Researcher: The target is a pyridoxamine 5'-phosphate oxidase-like protein from Actinomycetes.

Target sequence: MSVKVDLDQLADALADFAFAYLITVGDDFRAHTVAVDPVLTDGVIGVGTAGRHTRTNLVGHPAVTVIWPPREPGGYSLIVDGTGELAGDEVRVVPSRAVLHRKAAPESPAASSGHLHDCVPIEES

Starting minibinder: SNILEFFRYDSSGELIAKLVYDVKKDEFELQSNKPPAEILRLARELFAEAFDYFRKNGIKILYEQ

Modeller: All structures and outcomes here come from prediction and interface scoring, not from measurement.

Researcher: The first trial combines I39V, A50G and R55K in the binder's helix. What happens?

Modeller: Binder Ile39 rests against target Val25 and Phe29, while Ala50 has no steady partner. Binder Arg55 lies along target Pro70, Glu72 and Pro73, hydrogen bonding to the Pro70 backbone. The variant is inferior to the start by the score and cannot be placed reliably on the target. Glycine may loosen the helix while the shorter side chains lose reach, but no swap can be blamed individually.

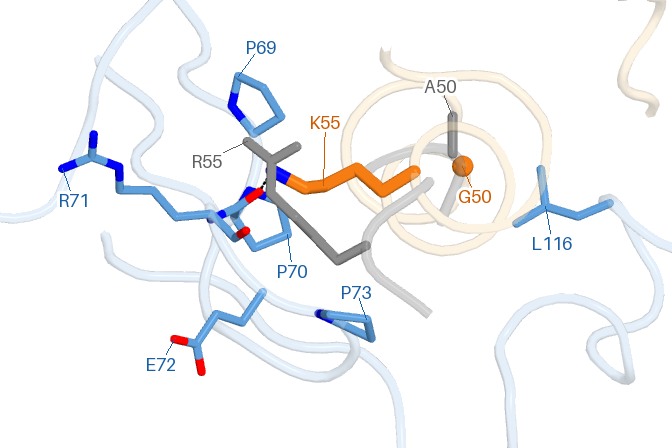
R55K and A50G, with old side chains gray and new ones orange, near target Pro70, Glu72, Pro73 and Leu116 in blue. Throughout, dashed lines are the polar contacts of just the one model drawn; the description keeps to bonds found in a majority of the models.

Researcher: Back on the start, what about A43S, where the helix meets target Ile23?

Modeller: The score is about the same, so the start stays. Serine still touches target Ile23, though the pose shifts and binder Phe28 loses target Thr33. Either small side chain seems to fit.

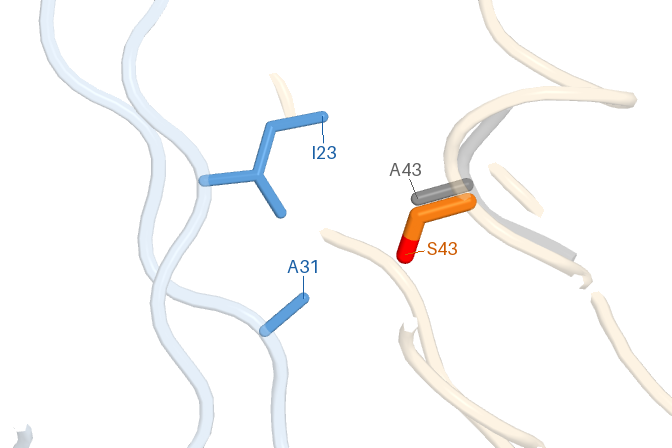
A43S beside target Ile23 and Ala31.

Researcher: And Q31E, on the binder's third strand?

Modeller: Gln31 has no steady target contact. The swap is level by the score and is not kept. Glutamate forms a salt bridge with target Arg30, while binder Phe28 loses target Thr33. The charge pair may gain little over contact with water.

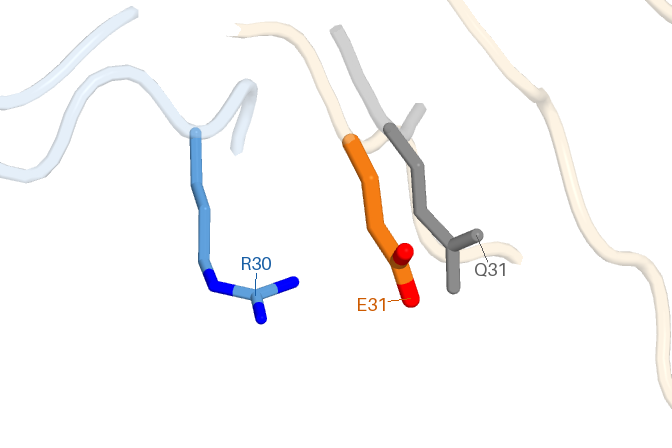
Q31E beside target Arg30.

Researcher: R55N replaces the arginine lying along target Pro70, Glu72 and Pro73. How does it fare?

Modeller: It roughly ties with the start, which stays. Asparagine hydrogen bonds to the backbone of target Glu72 instead of Pro70 and still touches Pro73, while binder Ala48 gains target His101. A shorter residue can apparently serve if it still bonds to this loop.

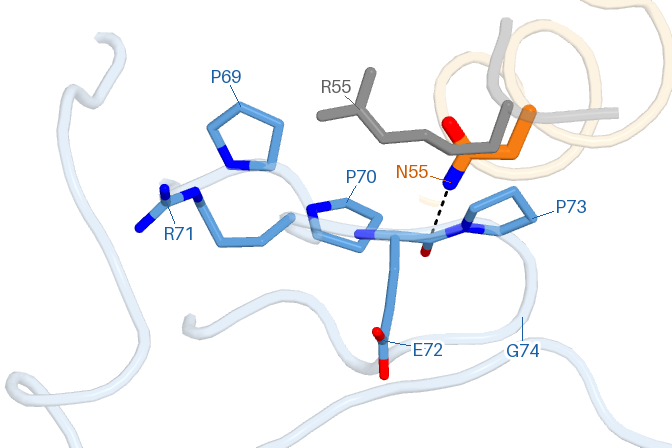
R55N against the target loop from Pro69 to Gly74.

Researcher: What does I61M do?

Modeller: Ile61, in a binder loop, sits against target Phe19, Tyr21 and Pro69. Methionine is far superior by the score, making this the best design so far. It touches the same residues in a shifted pose, so the contacts alone do not explain the gain. Its flexible, unbranched chain may settle better among those rings.

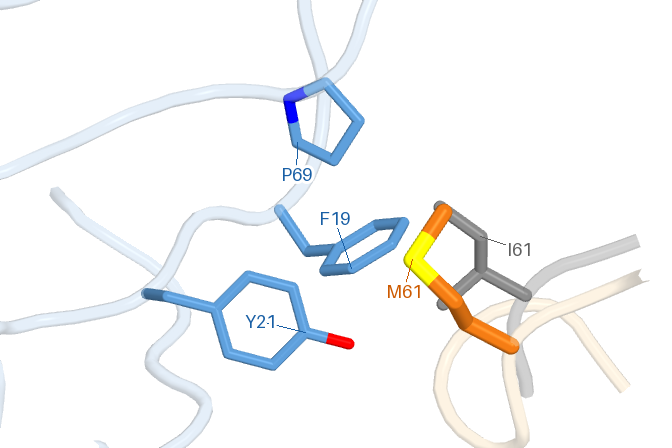
I61M among target Phe19, Tyr21 and Pro69.

Researcher: With Met61 in place, what about L4F, Q31E and A43S together?

Modeller: Leu4, on the binder's first strand, grazes target Cys119. Binder Gln31 brushes target Arg30, and Ala43 meets target Ile23. The combination is superior by the score, and all three swaps carry forward. Phe4 only skims target Glu123, Glu31 has no steady partner, and Ser43 keeps target Ile23.

Elsewhere, binder Ile39 gains target Ala31, Phe51 gains target Trp68, and Tyr63 hydrogen bonds to target Asp37. These may outweigh the contacts that binder Pro36 and Met61 lose with target Val25 and Phe19, but no swap is isolated on this background.

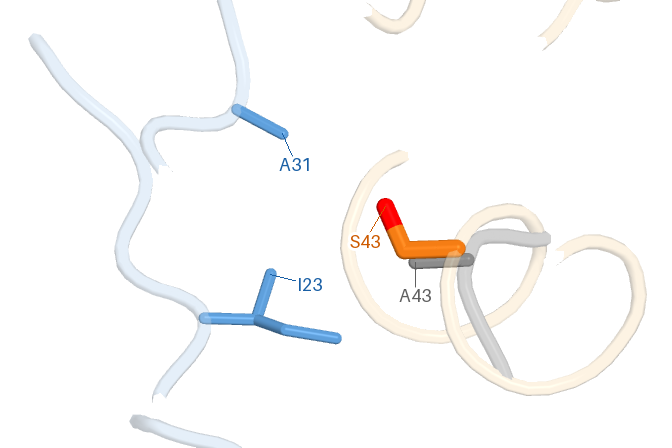
A43S near target Ile23 and Ala31.

Researcher: Y63A replaces a binder loop tyrosine that touches target Phe19, Ala35 and Asp37 and makes that hydrogen bond. What follows?

Modeller: By the score, alanine is inferior to the best design so far. It retains only target Phe19, and binder Leu30 and Phe51 lose target Ala31 and Trp68, respectively. A methyl group is probably too short to span this patch.

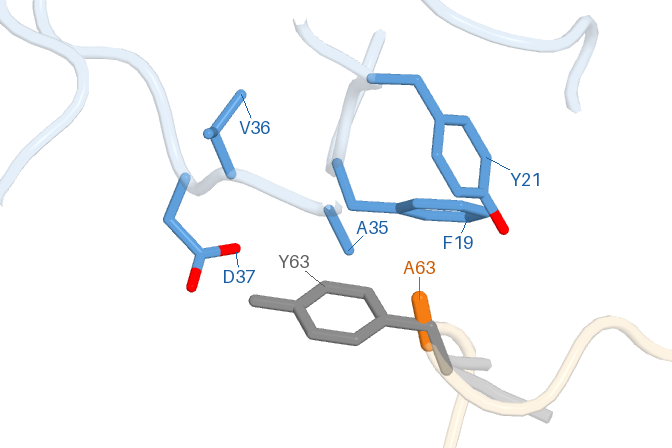
Y63A near target Phe19, Ala35 and Asp37.

Researcher: How about E5Q, where the binder's first strand brushes target Val120?

Modeller: The score hardly moves, and Glu5 stays. Glutamine leans on target Ile122, but neither that contact nor the lost charge seems to matter much.

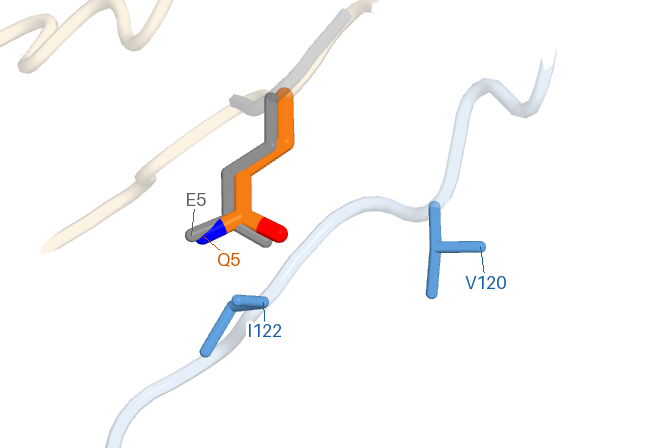
E5Q near target Val120 and Ile122.

Researcher: And R55A, at the arginine bonded to the backbone of target Pro70?

Modeller: That variant is far inferior by the score. Alanine only grazes target Pro70, Glu72 and Pro73, and binder Leu30 and Ile39 both lose target Ala31. Together with the asparagine result, this suggests that the position needs a side chain able to hydrogen bond to the target loop's backbone.

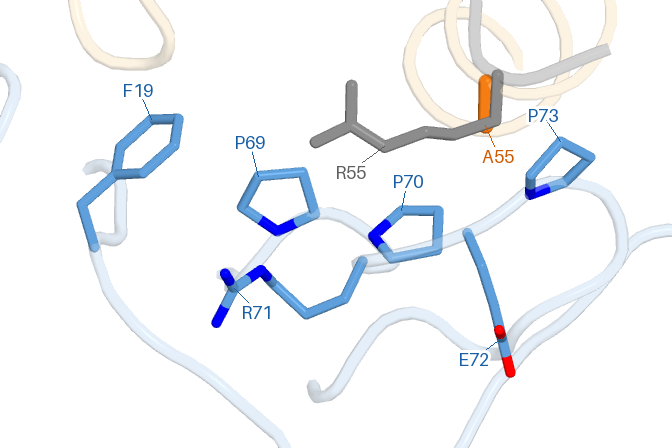
R55A facing target Pro70, Glu72 and Pro73.

Researcher: What about Y63S, again at the tyrosine spanning target Phe19, Ala35 and Asp37?

Modeller: The score rates it far inferior. Serine keeps only target Phe19, probably because its hydroxyl cannot reach Asp37. The pose shifts, and the binder's third strand gains backbone hydrogen bonds to target Ala31 and Thr33, while binder Glu29 loses its salt bridge to target Arg30. The new bonds apparently do not compensate.

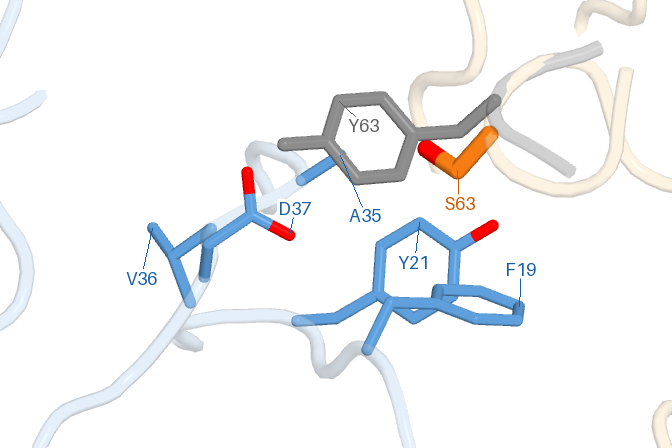
Y63S beside target Phe19, Ala35 and Asp37.

Researcher: Y63F keeps that ring and removes the hydroxyl bonded to target Asp37. What is the result?

Modeller: It is inferior by the score, so Tyr63 stays. Phenylalanine still covers target Phe19 and Ala35 but loses Asp37 altogether. In this design, tyrosine's advantage seems to lie in holding a hydroxyl far enough out to reach the carboxylate.

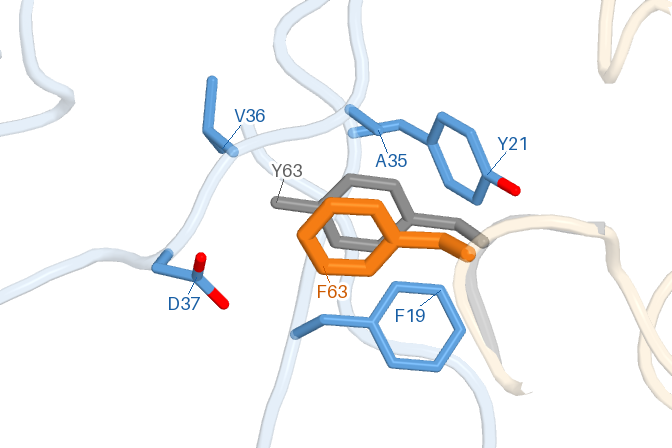
Y63F alongside target Phe19, Ala35 and Asp37.

Researcher: What comes of combining D26F, F28L and F51R?

Modeller: On the binder's third strand, Asp26 hydrogen bonds to target Tyr21, and Phe28 touches target Tyr21 and Thr33. From the helix, Phe51 nestles among target Tyr21, Ile67, Trp68, Pro69 and Pro70. This trial is far inferior by the score and yields no trustworthy pose. A charge in that largely nonpolar pocket is a plausible cause, but every swap disturbs a partner of target Tyr21, so their effects cannot be separated.

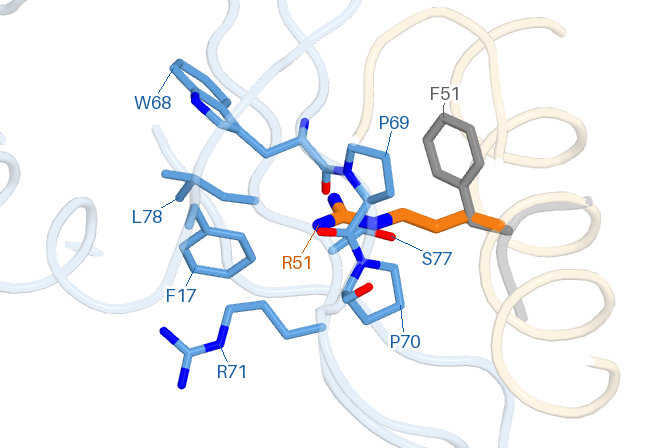
F51R, with the variant laid onto the earlier design's pose, near target Trp68, Pro69 and Pro70.

Researcher: L40N changes a helix residue resting on target Ile23, Val25, Ala63 and Val64. How does it compare?

Modeller: Asparagine is inferior by the score. It leaves that patch to hydrogen bond with target Asp81. The pose shifts, and binder Ile39 and Ser43 lose target Ala31 and Ile23. Despite added hydrogen bonds along the binder's third strand, a polar group seems a poor exchange for leucine's hydrophobic cover.

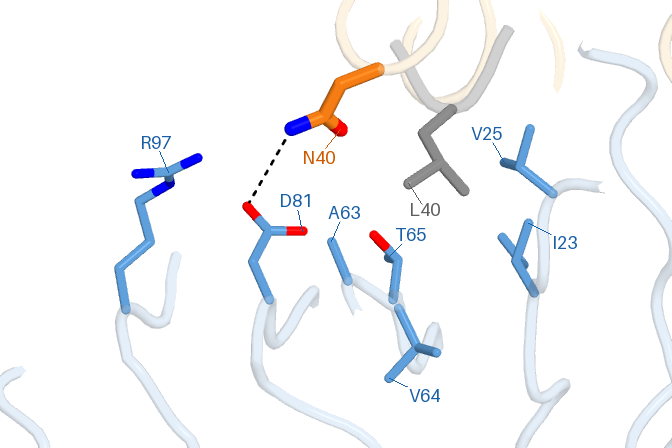
L40N among target Ile23, Val25, Ala63, Val64 and Asp81.

Researcher: And A48T, where the helix lightly touches target Ile67, Ser77 and His101?

Modeller: The two are about even by the score, and Ala48 remains. Threonine makes fuller contact with target His101. There appears to be room for it, with little to gain.

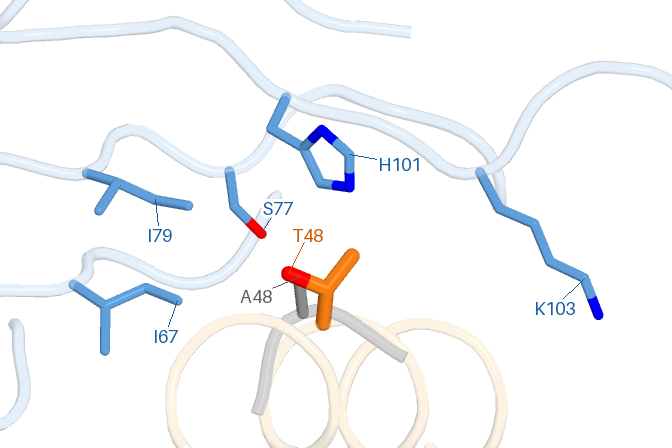
A48T near target Ile67, Ser77 and His101.

Researcher: Next door, F47T replaces a ring lying against target Ile23, Thr33 and Ile67. What happens?

Modeller: Far superior by the score, it becomes the best design so far. Threonine keeps only target Ile67, but binder Tyr9, Asp26 and Glu27 gain packing against target His117, Tyr21 and Val34, respectively. Some contacts go, including the salt bridge from binder Glu29 to target Arg30. The bulky ring may have kept other parts of the binder from settling against the target.

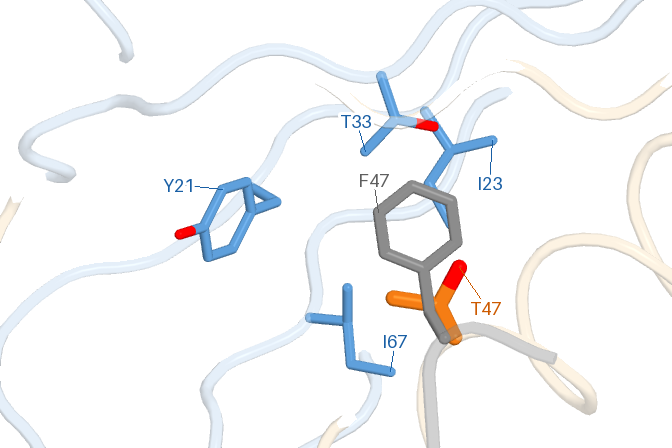
F47T among target Tyr21, Ile23, Thr33 and Ile67.

Researcher: On the Thr47 design, how do N33K, I39T and Y63S fare together?

Modeller: Binder loop residue Asn33 grazes target Phe29. Ile39 touches target Val25, Phe29 and Ala31, and Tyr63 meets target Phe19 and bonds to Asp37. The score is essentially unchanged, and none is kept. Lys33 still grazes target Phe29, Thr39 trades that residue for target Arg30, and Ser63 retains only target Phe19. Y63S was very costly earlier, so either the new background depends less on tyrosine or the accompanying swaps compensate.

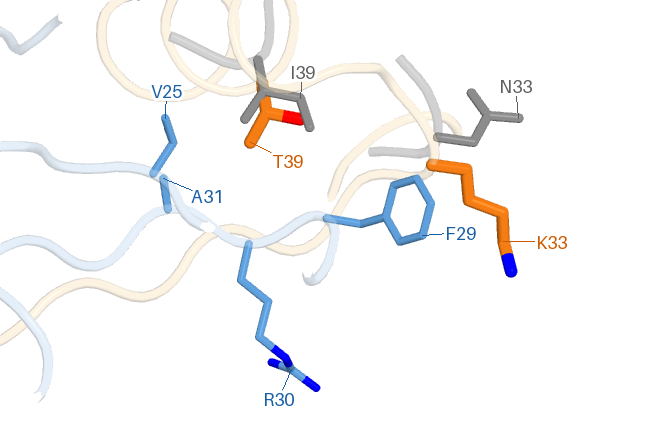
I39T and N33K near target Val25, Phe29, Arg30 and Ala31.

Researcher: What about F6W, where the binder's first strand rests on target Cys119?

Modeller: It is neither superior nor inferior by the score, so Phe6 stays. Tryptophan keeps the same partner, while binder Tyr9 loses target His117. The larger ring seems to find no useful extra surface.

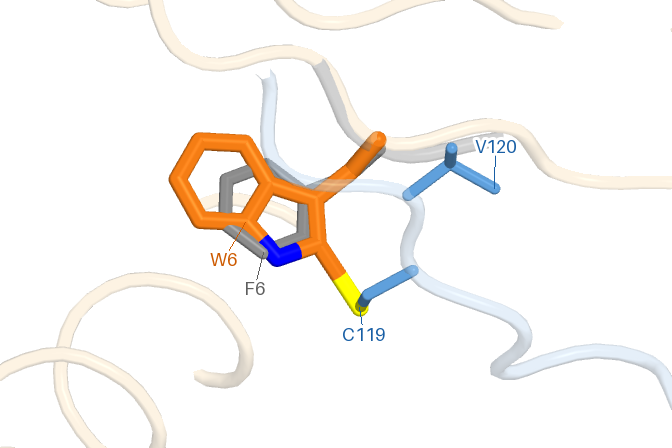
F6W beside target Cys119 and Val120.

Researcher: And K24A, at a binder loop lysine that just reaches target Ser125?

Modeller: The score stays level, and Lys24 is retained. Alanine has no steady target contact, so the original glancing touch probably contributes little.

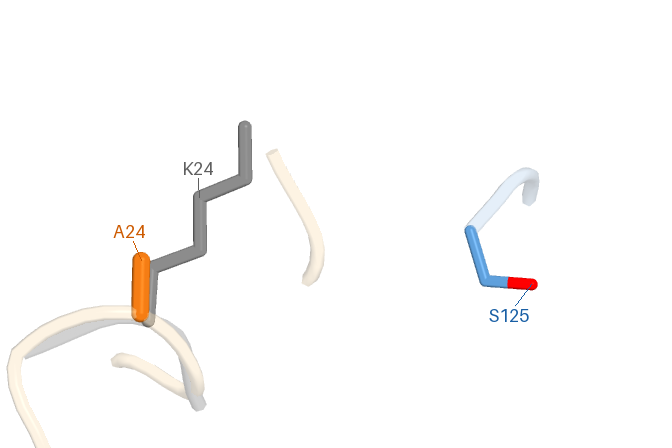
K24A near target Ser125.

Researcher: What do N2G, E27T and S43F do together?

Modeller: Asn2, near the binder's amino terminus, brushes target Ile122 and Glu123. Binder Glu27 touches target Val34, and Ser43 meets target Ile23. The result is far inferior by the score. Gly2 and Thr27 merely skim target Glu124 and Thr33, while Phe43 reaches target Ile23, Ala31 and Thr33. The pose shifts, and binder Phe28 and Glu29 lose their hydrogen bonds to target Thr33 and His32. The new ring may wedge the paired strands apart, though the other swaps could share responsibility.

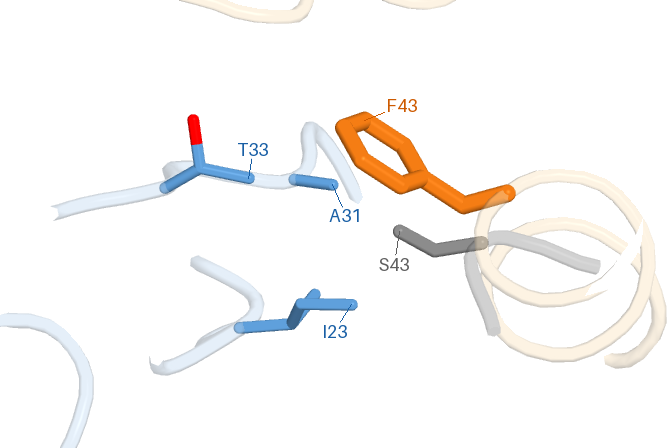
S43F against target Ile23, Ala31 and Thr33.

Researcher: Which design ranks highest overall?

Modeller: The one carrying L4F, Q31E, A43S, F47T and I61M. It is far superior to the start by the score, with a confidently predicted interface.

Its sequence: SNIFEFFRYDSSGELIAKLVYDVKKDEFELESNKPPAEILRLSRELTAEAFDYFRKNGIKMLYEQ

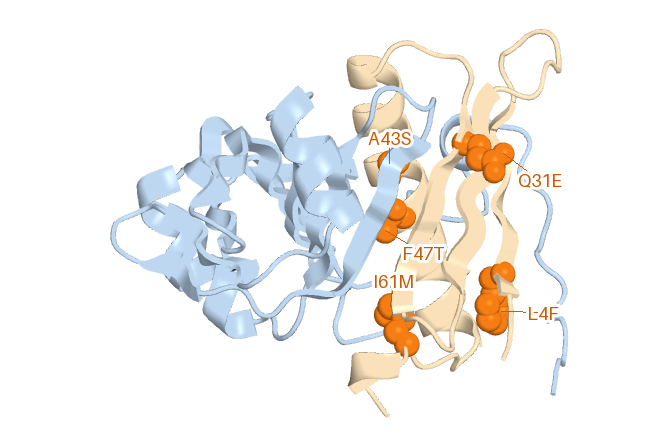
The whole final complex, with the target pale blue, the binder pale orange and side chains that differ from the start as orange spheres.

Researcher: What does this target want from a binder?

Modeller: The predictions favor a binder strand that pairs through the backbones of Phe28, Leu30 and Ser32 with target Thr33, Ala31 and Phe29, beside a helix covering the target's nonpolar strand surface. Hydrophobic Leu40 suits the patch around target Ile23 and Val25, and flexible Met61 suits target Phe19, Tyr21 and Pro69. Binder Phe28 and Phe51 supply aromatic contacts around target Tyr21, though neither is tested alone. Small side chains are favored at binder position 47, where threonine far outranks phenylalanine, and probably at 43.

Among polar contacts, the predictions favor arginine or asparagine at binder position 55, bonding to the target loop's backbone. They also favor Tyr63 reaching target Asp37, at least while binder Phe47 is present. Swaps at binder positions 5, 6, 24 and 48 make little difference. The things to avoid are a polar residue at 40, a side chain that cannot hydrogen bond at 55, a bulky ring at 47 and, less certainly, bulk at 43 or charge at 51.